Scientist: The target is a bacterial DsrE family protein: MRMKHLILTAVLGLMPFAGMPSWAHEGHMHQHHTQAQDNITVVVNLTRDKAPSAVMAIRFATVSLERGNPTIIWLNSEGVRLADAKAKPSQASKMLQEFISKGGKVYVCPHCANALGVKELVKGAEFGKPDMVFGLLSEERVRIISW

The starting minibinder is: SKLLDQLRNKILKHAKLLIQFAKENEIDDEYLDYIEKVYNIVKNYELSRRVYEELALRLGKVFEEIVDDDELEQPLGKKIIDSYADIRQHIVEN

In silico complex, binder last:
């Protein structure tokens, strides 16, 4: 029997229907065109470099790309390690490179990369720039989802 | 609504996969009990979109806490990852 400590009280908390952000209660983001044919741009905000979270996030991003949505993975915090050309390959880092090969875009927070010693990126990944972030925030057809 | 029914059905399917996973891997009963409670709530009530989204996120977090690397590579683990990606994709597209 596998022991999974740590999650019991947090998962079983008294909030099965609580914890929604306050902005989520009012005038939620409306979709005039809710169909996949009206392509959205999906930004996956990925902060972790380890399985299972990184694997699940990159699989989601790949599914998004396969559905015809332009898809960006924004690597920040510890997630920048997934794009480190000098790191030992992992399941998640191999999936990231496959995502790139399928036309996915990968941007890396340069401040986070510097702080963590990530200097050389895998082929196809790029360091992000401030005007990219502001451009994305101003676009109505951009959806940001975090992992 | 049609979109809401689709989301509900995807969550029910996902919860069933997690119940199967928890039983097959003898996960602690507290996790299994929580997943079963979520399944029964979603099965027996019509909920708001926000509540469905929150429950889906909670099921995703439970899986992250109970799965190990070997189980991610197994057929059931892959089905669960794909099922969760399908839910999150439905939410982000609609």
């Amino acid at each position: 029997m596998r022991m999974k400590h740590l999650i019991l009280t947090a998962v079983l908390g008294l909030m099965p229907f609580a914890g929604m952000p306050s902005w989520a209660h009012e005038g939620h983001m409306h979709q005039h065109h809710t169909q996949a044919q009206d392509n959205i741009t999906v930004v996956v905000n990925l902060t972790r470099d380890k399985a299972p979270s990184a694997v699940m996030a990159i699989r989601f991003a790949t599914v998004s790309l396969e559905r015809g949505n332009p898809t960006i993975i924004w690597l920040n915090s510890e997630g920048v390690r997934l794009a480190d050309a000098k790191a030992k390959p992992s399941q998640a880092s191999k999936m990231l490179q496959e995502f790139i090969s399928k036309g996915g875009k990968v941007y890396v927070c340069p401040h986070c990369a510097n702080a963590l010693g990530v200097k050389e990126l895998v082929k196809g990944a790029e360091f992000g720039k401030p005007d990219m972030v502001f451009g994305l925030l101003s676009e109505e057809r951009v959806r940001i989802i975090s992992w | 609504s049609k979109l809401l029914d689709q989301l509900r059905n995807k969550i029910l399917k996902h919860a069933k996969l997690l119940i199967q996973f928890a039983k097959e891997n003898e996960i602690d009963d507290e996790y299994l009990d929580y997943i079963e409670k979520v399944y029964n709530i979603v099965k027996n009530y019509e909920l708001s979109r926000r509540v469905y989204e929150e429950l889906a996120l909670r099921l995703g977090k439970v899986f992250e806490e109970i799965v190990d690397d070997d189980e991610l590579e197994q057929p059931l683990g892959k089905k669960i990852i794909d099922s969760y990606a399908d839910i999150r994709q439905h939410i982000v597209e609609n």

How does it sit?

Colleague: Its fifth helix lies across the target's Met56, Arg59, Phe60 and Arg67, reaching the strand residues Ile145 and Trp147. Its second and third helices meet the target's N-terminal stretch. These structures and all the binding effects are computed, and none is measured.

Scientist: What does p.Ile81Tyr + p.Asn94Leu do? Ile81 rests on the target's Met56 and Arg59, while Asn94 has no steady partner.

Colleague: Predicted binding is greatly reduced, and no reliable pose emerges. Tyrosine may be too bulky there, though the two substitutions can't be separated.

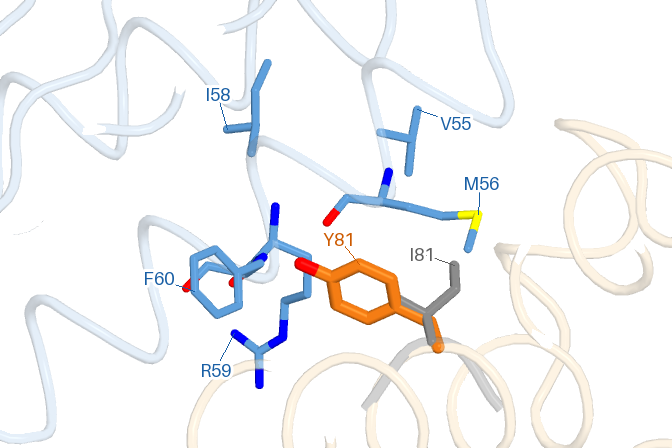
Here p.Ile81Tyr is overlaid on the earlier pose near target Met56 and Arg59, with the old side chain gray, the new orange and target residues blue. Here and below, any dashes link polar atoms that lie close in one sampled model; a bond that most other predictions lack is treated as absent in the text.

Scientist: And p.Arg88Lys? Arg88 lies against the target's Phe60, Ile145 and Trp147.

Colleague: It ranks far worse, with no dependable placement. Lysine keeps the charge, but its compact ammonium may suit this hydrophobic patch less than arginine's flat guanidinium.

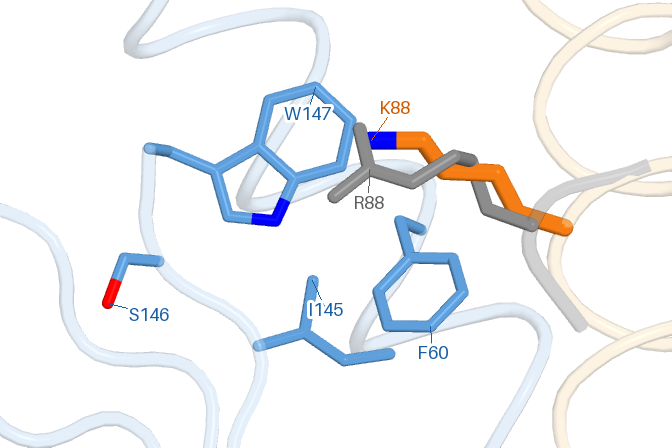
Substitution p.Arg88Lys is shown with target Phe60, Ile145 and Trp147.

Scientist: What about p.Tyr31Trp + p.Arg58Leu? Tyr31 touches target Lys4 and Leu8, hydrogen-bonding to the Lys4 backbone, and Arg58 touches target Met15.

Colleague: This scores below the starting design. Trp31 keeps the packing without the hydrogen bond, and Leu58 meets target Val11 and Leu12. The binder shifts and loses its salt bridges to target Arg2, so the new packing may not repay the lost polar contacts.

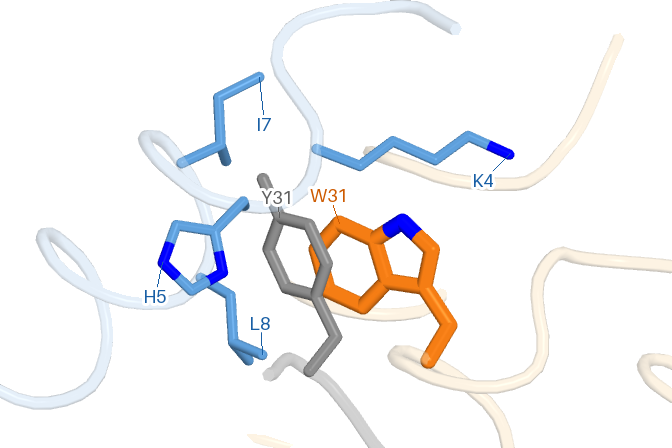
Substitution p.Tyr31Trp appears beside target Lys4 and Leu8.

Scientist: How does p.Arg58Val + p.Phe63Ile fare? Besides Arg58 on target Met15, that involves Phe63 on target Met56.

Colleague: It is expected to hurt. Val58 meets target Val11 and Ile63 still reaches Met56, but packing elsewhere on the target's Leu8, Pro52 and Ile40 disappears. The smaller side chains may seat the binder less snugly.

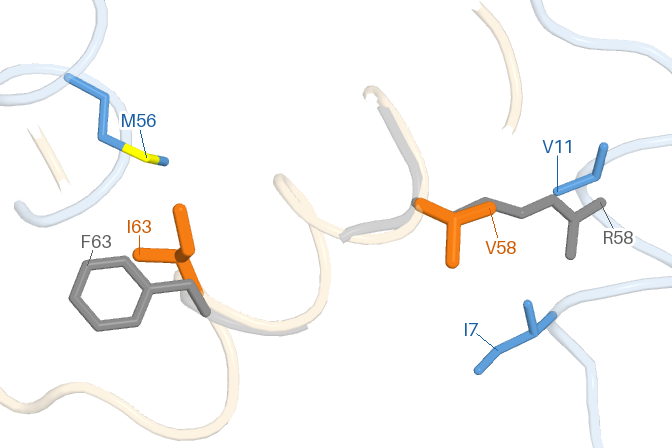
Substitutions p.Arg58Val + p.Phe63Ile are shown with target Val11 and Met56, the old binder overlaid on the new pose.

Scientist: Asp82 forms a salt bridge with target Arg59. What happens with p.Asp82Glu?

Colleague: The design ranks much worse and has no convincing pose. Since the charge is unchanged, the bridge probably depends on aspartate's shorter reach.

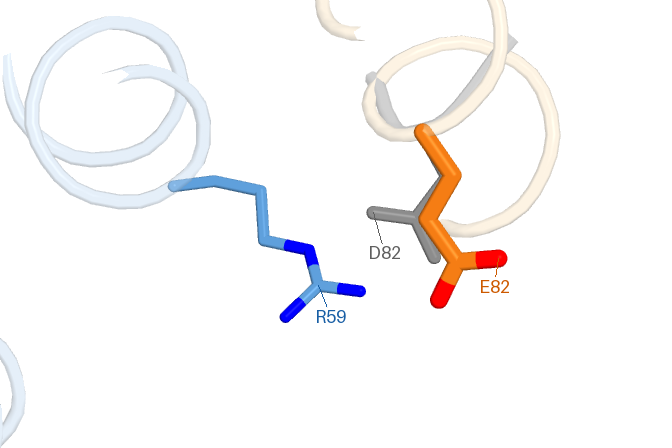
Substitution p.Asp82Glu is drawn with target Arg59.

Scientist: And p.Glu30Gln + p.Glu93Asp? Glu30 touches target Leu8. Glu93 packs and forms a salt bridge with target Arg67, and hydrogen-bonds to target Asn69.

Colleague: Predicted binding is sharply reduced, leaving the pose uncertain. Aspartate may fall short of those partners, though Gln30 could also be responsible.

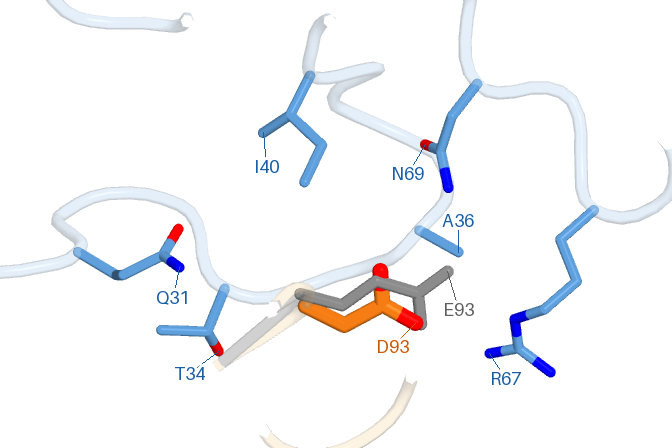
Substitution p.Glu93Asp is overlaid on the earlier pose near target Arg67 and Asn69.

Scientist: What of p.Asp68Arg + p.Glu93Phe? Asp68 pairs with target Arg2, as Glu93 does with Arg67.

Colleague: Predicted binding is essentially unchanged, so the starting design stays. Arg68 finds no steady partner, while Phe93 packs against the target's Met29, Ile40, Val42 and Asn69 in a shifted pose. Hydrophobic contact may offset the missing salt bridges.

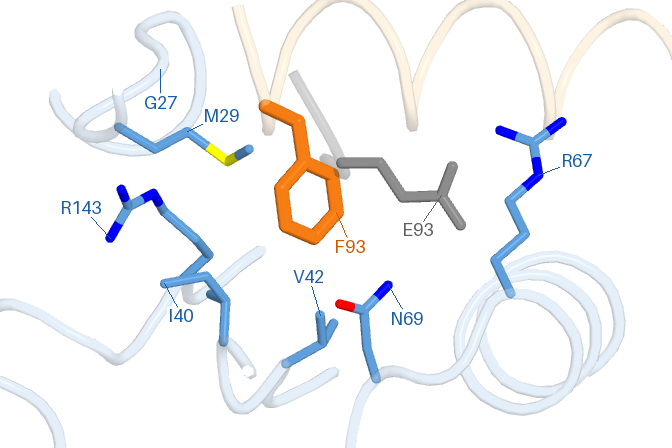
Substitution p.Glu93Phe appears among target Met29, Ile40, Val42 and Asn69.

Scientist: And p.Arg88Ala + p.Glu93Arg, replacing the residues on the target's Phe60 patch and Arg67?

Colleague: That is expected to reduce affinity. Ala88 touches only Phe60. Arg93 packs on target Ile40 and hydrogen-bonds to Asn69 and the Gln37 backbone. The binder moves and its Asp86 takes over pairing with Arg67, but uncovering Ile145 and Trp147 may be costly.

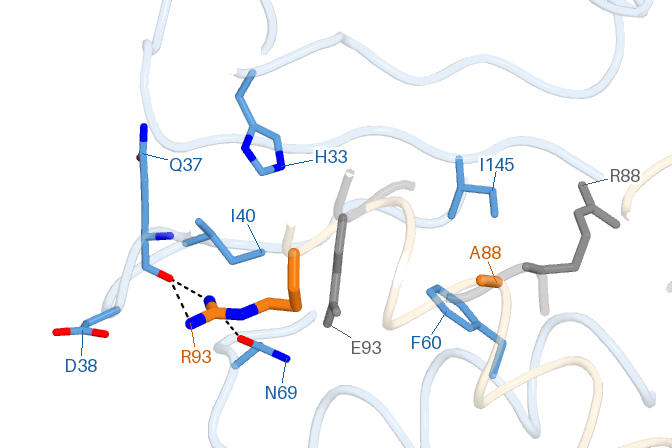
Substitutions p.Arg88Ala + p.Glu93Arg are shown with target Gln37, Ile40, Phe60 and Asn69.

Scientist: What does p.Lys2Ile + p.Val51Gln do? Lys2 has no steady partner, and Val51 touches target Phe17.

Colleague: It ranks better and becomes the best design so far, so both are carried forward. Neither new residue holds a steady contact, and binder Arg58 leaves target Met15 as the pose shifts. The contacts don't explain the gain.

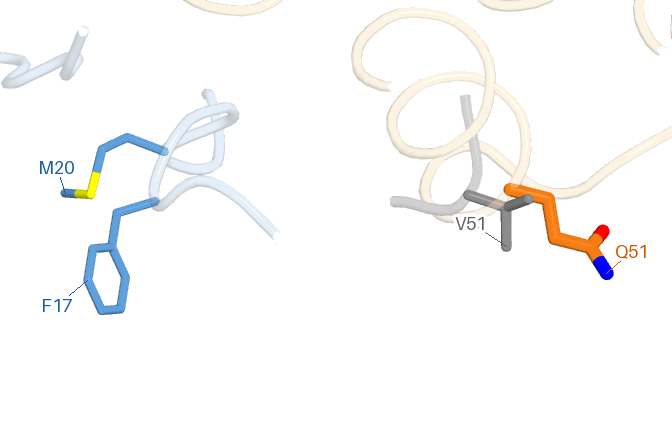
Substitution p.Val51Gln is drawn near target Phe17 and Met20.

Scientist: On that design, what about p.Leu72Phe + p.Ile91Val? Leu72 rests on target Pro52, while Ile91 makes no lasting contact.

Colleague: It scores below the best design so far. Phe72 still meets Pro52 and Val91 stays unengaged, but the binder shifts. The larger ring may fit less well, though the contacts leave the cause open.

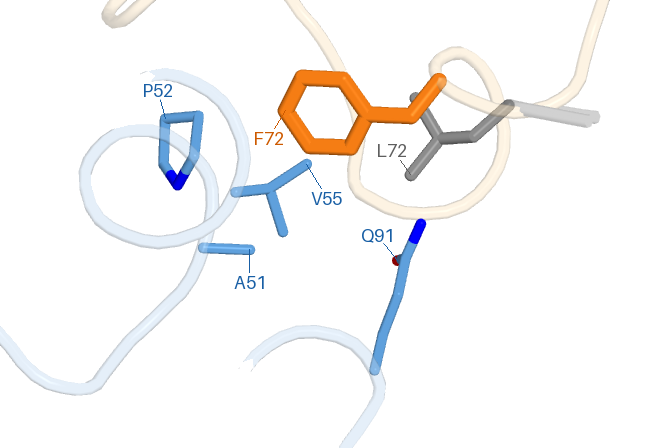
Substitution p.Leu72Phe appears beside target Pro52 and Val55.

Scientist: And p.Glu73Arg + p.Tyr84Leu? Glu73 only grazes target Gln91, and Tyr84 lies on target Met56 and Trp147.

Colleague: This is expected to hurt badly, and no trustworthy pose remains. Losing the aromatic ring could matter, as could reversing the charge.

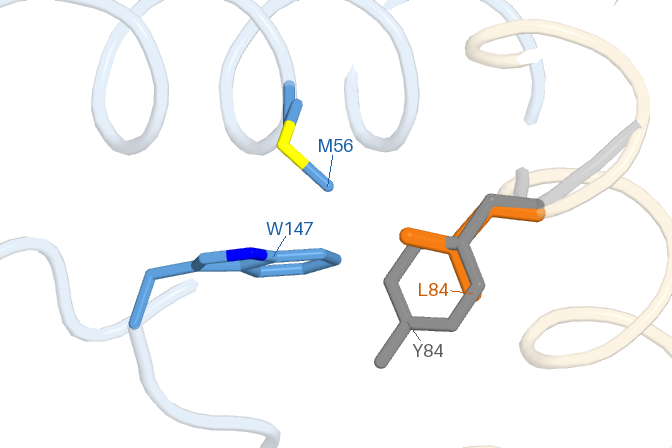
Substitution p.Tyr84Leu is overlaid on the earlier pose with target Met56 and Trp147.

Scientist: What does p.Glu73Leu do alone, at that glancing contact with target Gln91?

Colleague: It ranks far worse, without a settled pose. So faint a contact doesn't explain that. Glutamate may support the binder's own shape or charge balance, which means the previous loss can't be pinned on Leu84.

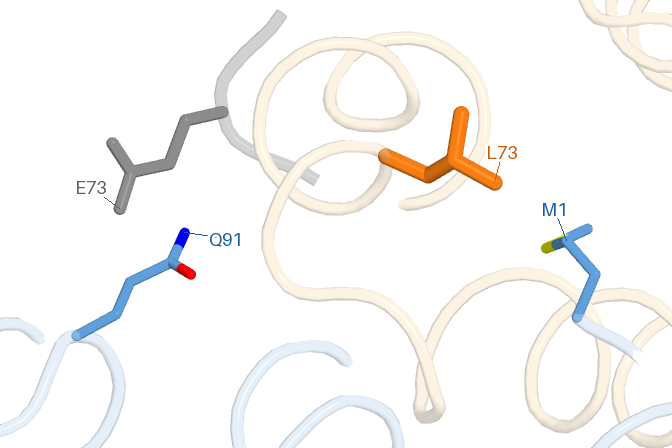
Substitution p.Glu73Leu is overlaid on the earlier pose near target Met1 and Gln91.

Scientist: How about p.Lys61Leu + p.Gln89Thr? Lys61 has no steady partner, and Gln89 lies along the target's Phe60, Ser64 and Arg67.

Colleague: Predicted binding is heavily reduced, with the placement unresolved. Threonine may cover too little of that surface, or losing the lysine may be to blame.

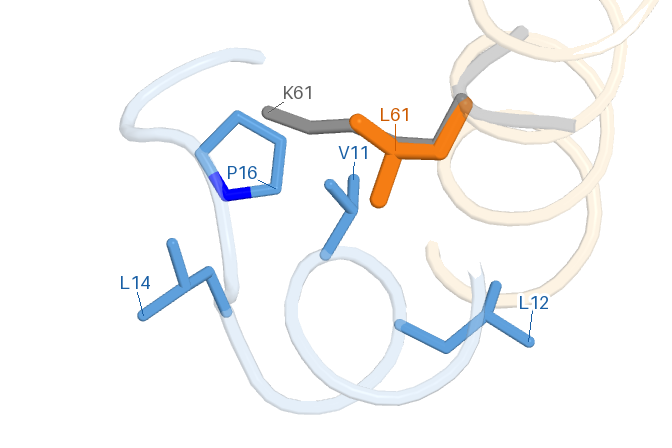
Substitution p.Lys61Leu is overlaid on the earlier pose near target Val11, Leu12 and Leu14.

Scientist: And p.Lys61Phe + p.Tyr84Phe, changing the unengaged lysine and the tyrosine on target Met56 and Trp147?

Colleague: It scores far below the best design so far and yields no reliable pose. The tyrosine hydroxyl may matter, but both hydrophobic replacements of Lys61 accompany large losses, so either position could be the cause.

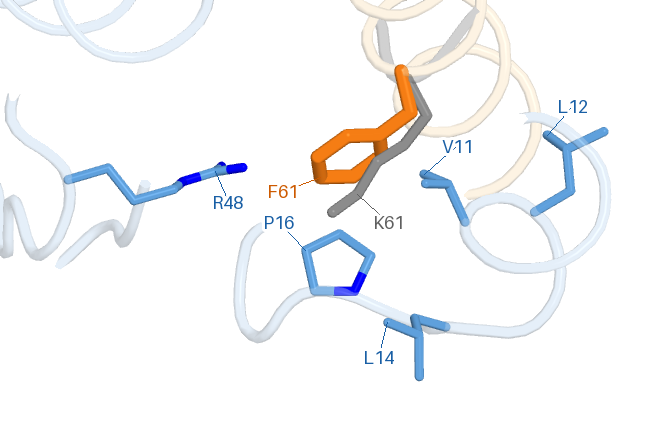
Substitution p.Lys61Phe is overlaid on the earlier pose near target Leu12, Pro16 and Arg48.

Scientist: What about p.Gln89Ile, where glutamine touches target Phe60, Ser64 and Arg67?

Colleague: It is expected to enhance affinity and is carried forward. Ile89 keeps the same partners. Being larger and more hydrophobic than threonine, and lacking glutamine's amide, it probably suits the Phe60 ring and the aliphatic part of Arg67.

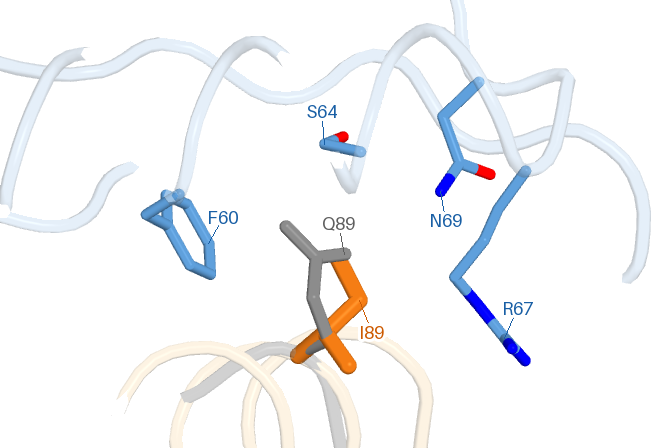
Substitution p.Gln89Ile is shown with target Phe60, Ser64 and Arg67, the old binder overlaid on the new pose.

Scientist: And p.Asp29Glu + p.Arg88Leu? Asp29 has no steady partner, while Arg88 covers target Phe60, Ile145 and Trp147.

Colleague: Predicted binding is improved, and both are kept. Leu88 covers the same patch, and Glu29 stays unengaged. As the pose shifts, binder Ile89 gains target Val63 and binder Val92 gains target Ile40 and Ile145, though a salt bridge to target Arg2 goes. Leucine plausibly offers more bulk than alanine without lysine's charge, but its share isn't isolated.

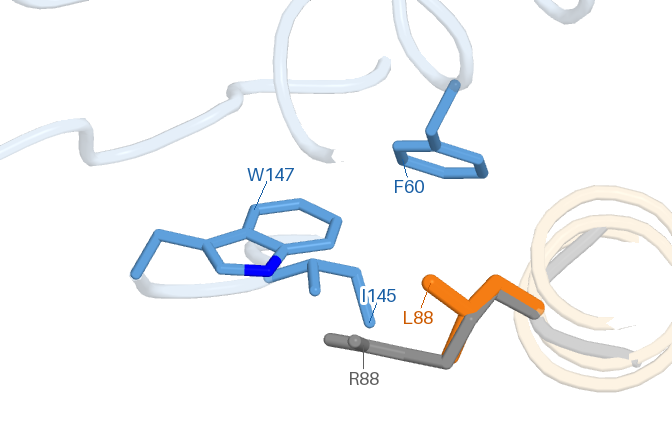
Substitution p.Arg88Leu is shown with target Phe60, Ile145 and Trp147, the old binder overlaid on the new pose.

Scientist: What does p.Ile81Phe + p.Glu93Ala do? Ile81 touches target Met56 and Arg59, and Glu93 engages target Arg67 and Asn69.

Colleague: It ranks much worse, with no credible pose. A ring may again crowd position 81, and alanine offers neither glutamate's polar bonds nor phenylalanine's packing at 93.

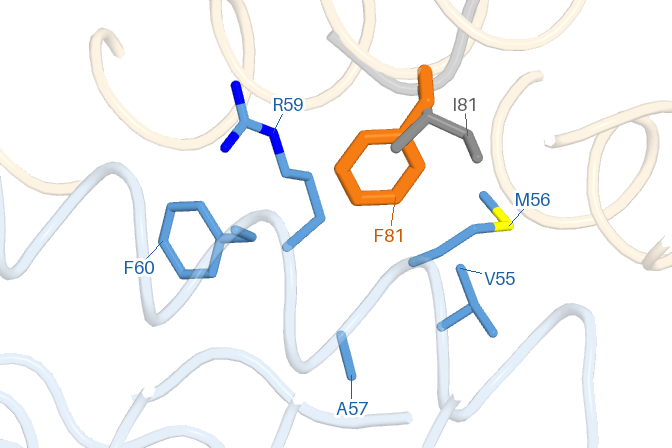
Substitution p.Ile81Phe is overlaid on the earlier pose near target Met56 and Arg59.

Scientist: And p.Glu53Asn + p.Phe63Lys? Glu53 has no lasting contact, and Phe63 sits on target Met56.

Colleague: That is expected to reduce affinity greatly, and the pose is undetermined. A charge against methionine is the likelier problem, although Asn53 may contribute.

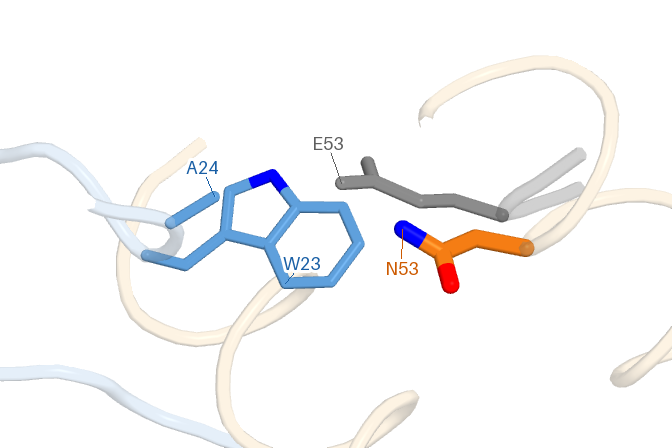
Substitution p.Glu53Asn is overlaid on the earlier pose near target Trp23 and Ala24.

Scientist: Which design is best overall?

Colleague: The one carrying p.Lys2Ile + p.Asp29Glu + p.Val51Gln + p.Arg88Leu + p.Gln89Ile. It ranks far better than the start, with a confidently predicted interface.

Its sequence is: SILLDQLRNKILKHAKLLIQFAKENEIDEEYLDYIEKVYNIVKNYELSRRQYEELALRLGKVFEEIVDDDELEQPLGKKIIDSYADILIHIVEN

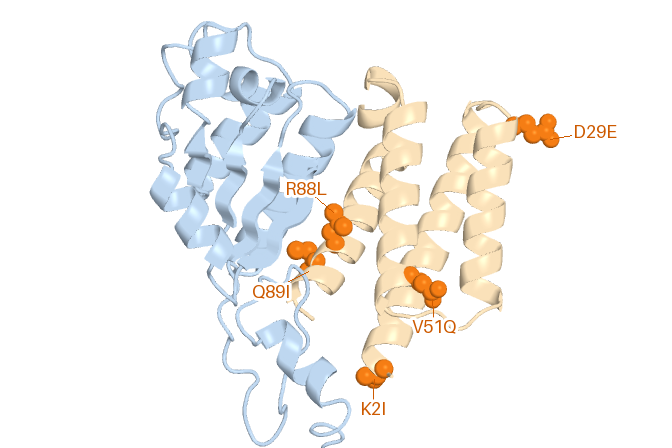
The whole final complex shows the target in pale blue, the binder in pale orange and the substituted side chains as orange spheres.

Scientist: So what does this target want?

Colleague: The predictions favor hydrophobic cover from the binder's fifth helix: Leu88, Ile89 and Val92 around target Phe60 and Ile145, and Tyr84 on target Met56 and Trp147. Binder Phe63 and Ile81 also cover Met56, while Val67 and Leu72 rest on target Pro52.

Around these, they favor acids facing the target's arginines: Glu64 to Arg48, Asp82 to Arg59 and Glu93 to Arg67, although phenylalanine at 93 is tolerated in one combination.

The clearest things to avoid in the binder are lysine at 88, glutamate at 82 and leucine at 73. With less certainty, because they come in pairs, the predictions also disfavor aromatics at 81, a charge at 63, hydrophobic residues at 61 and replacing Tyr84.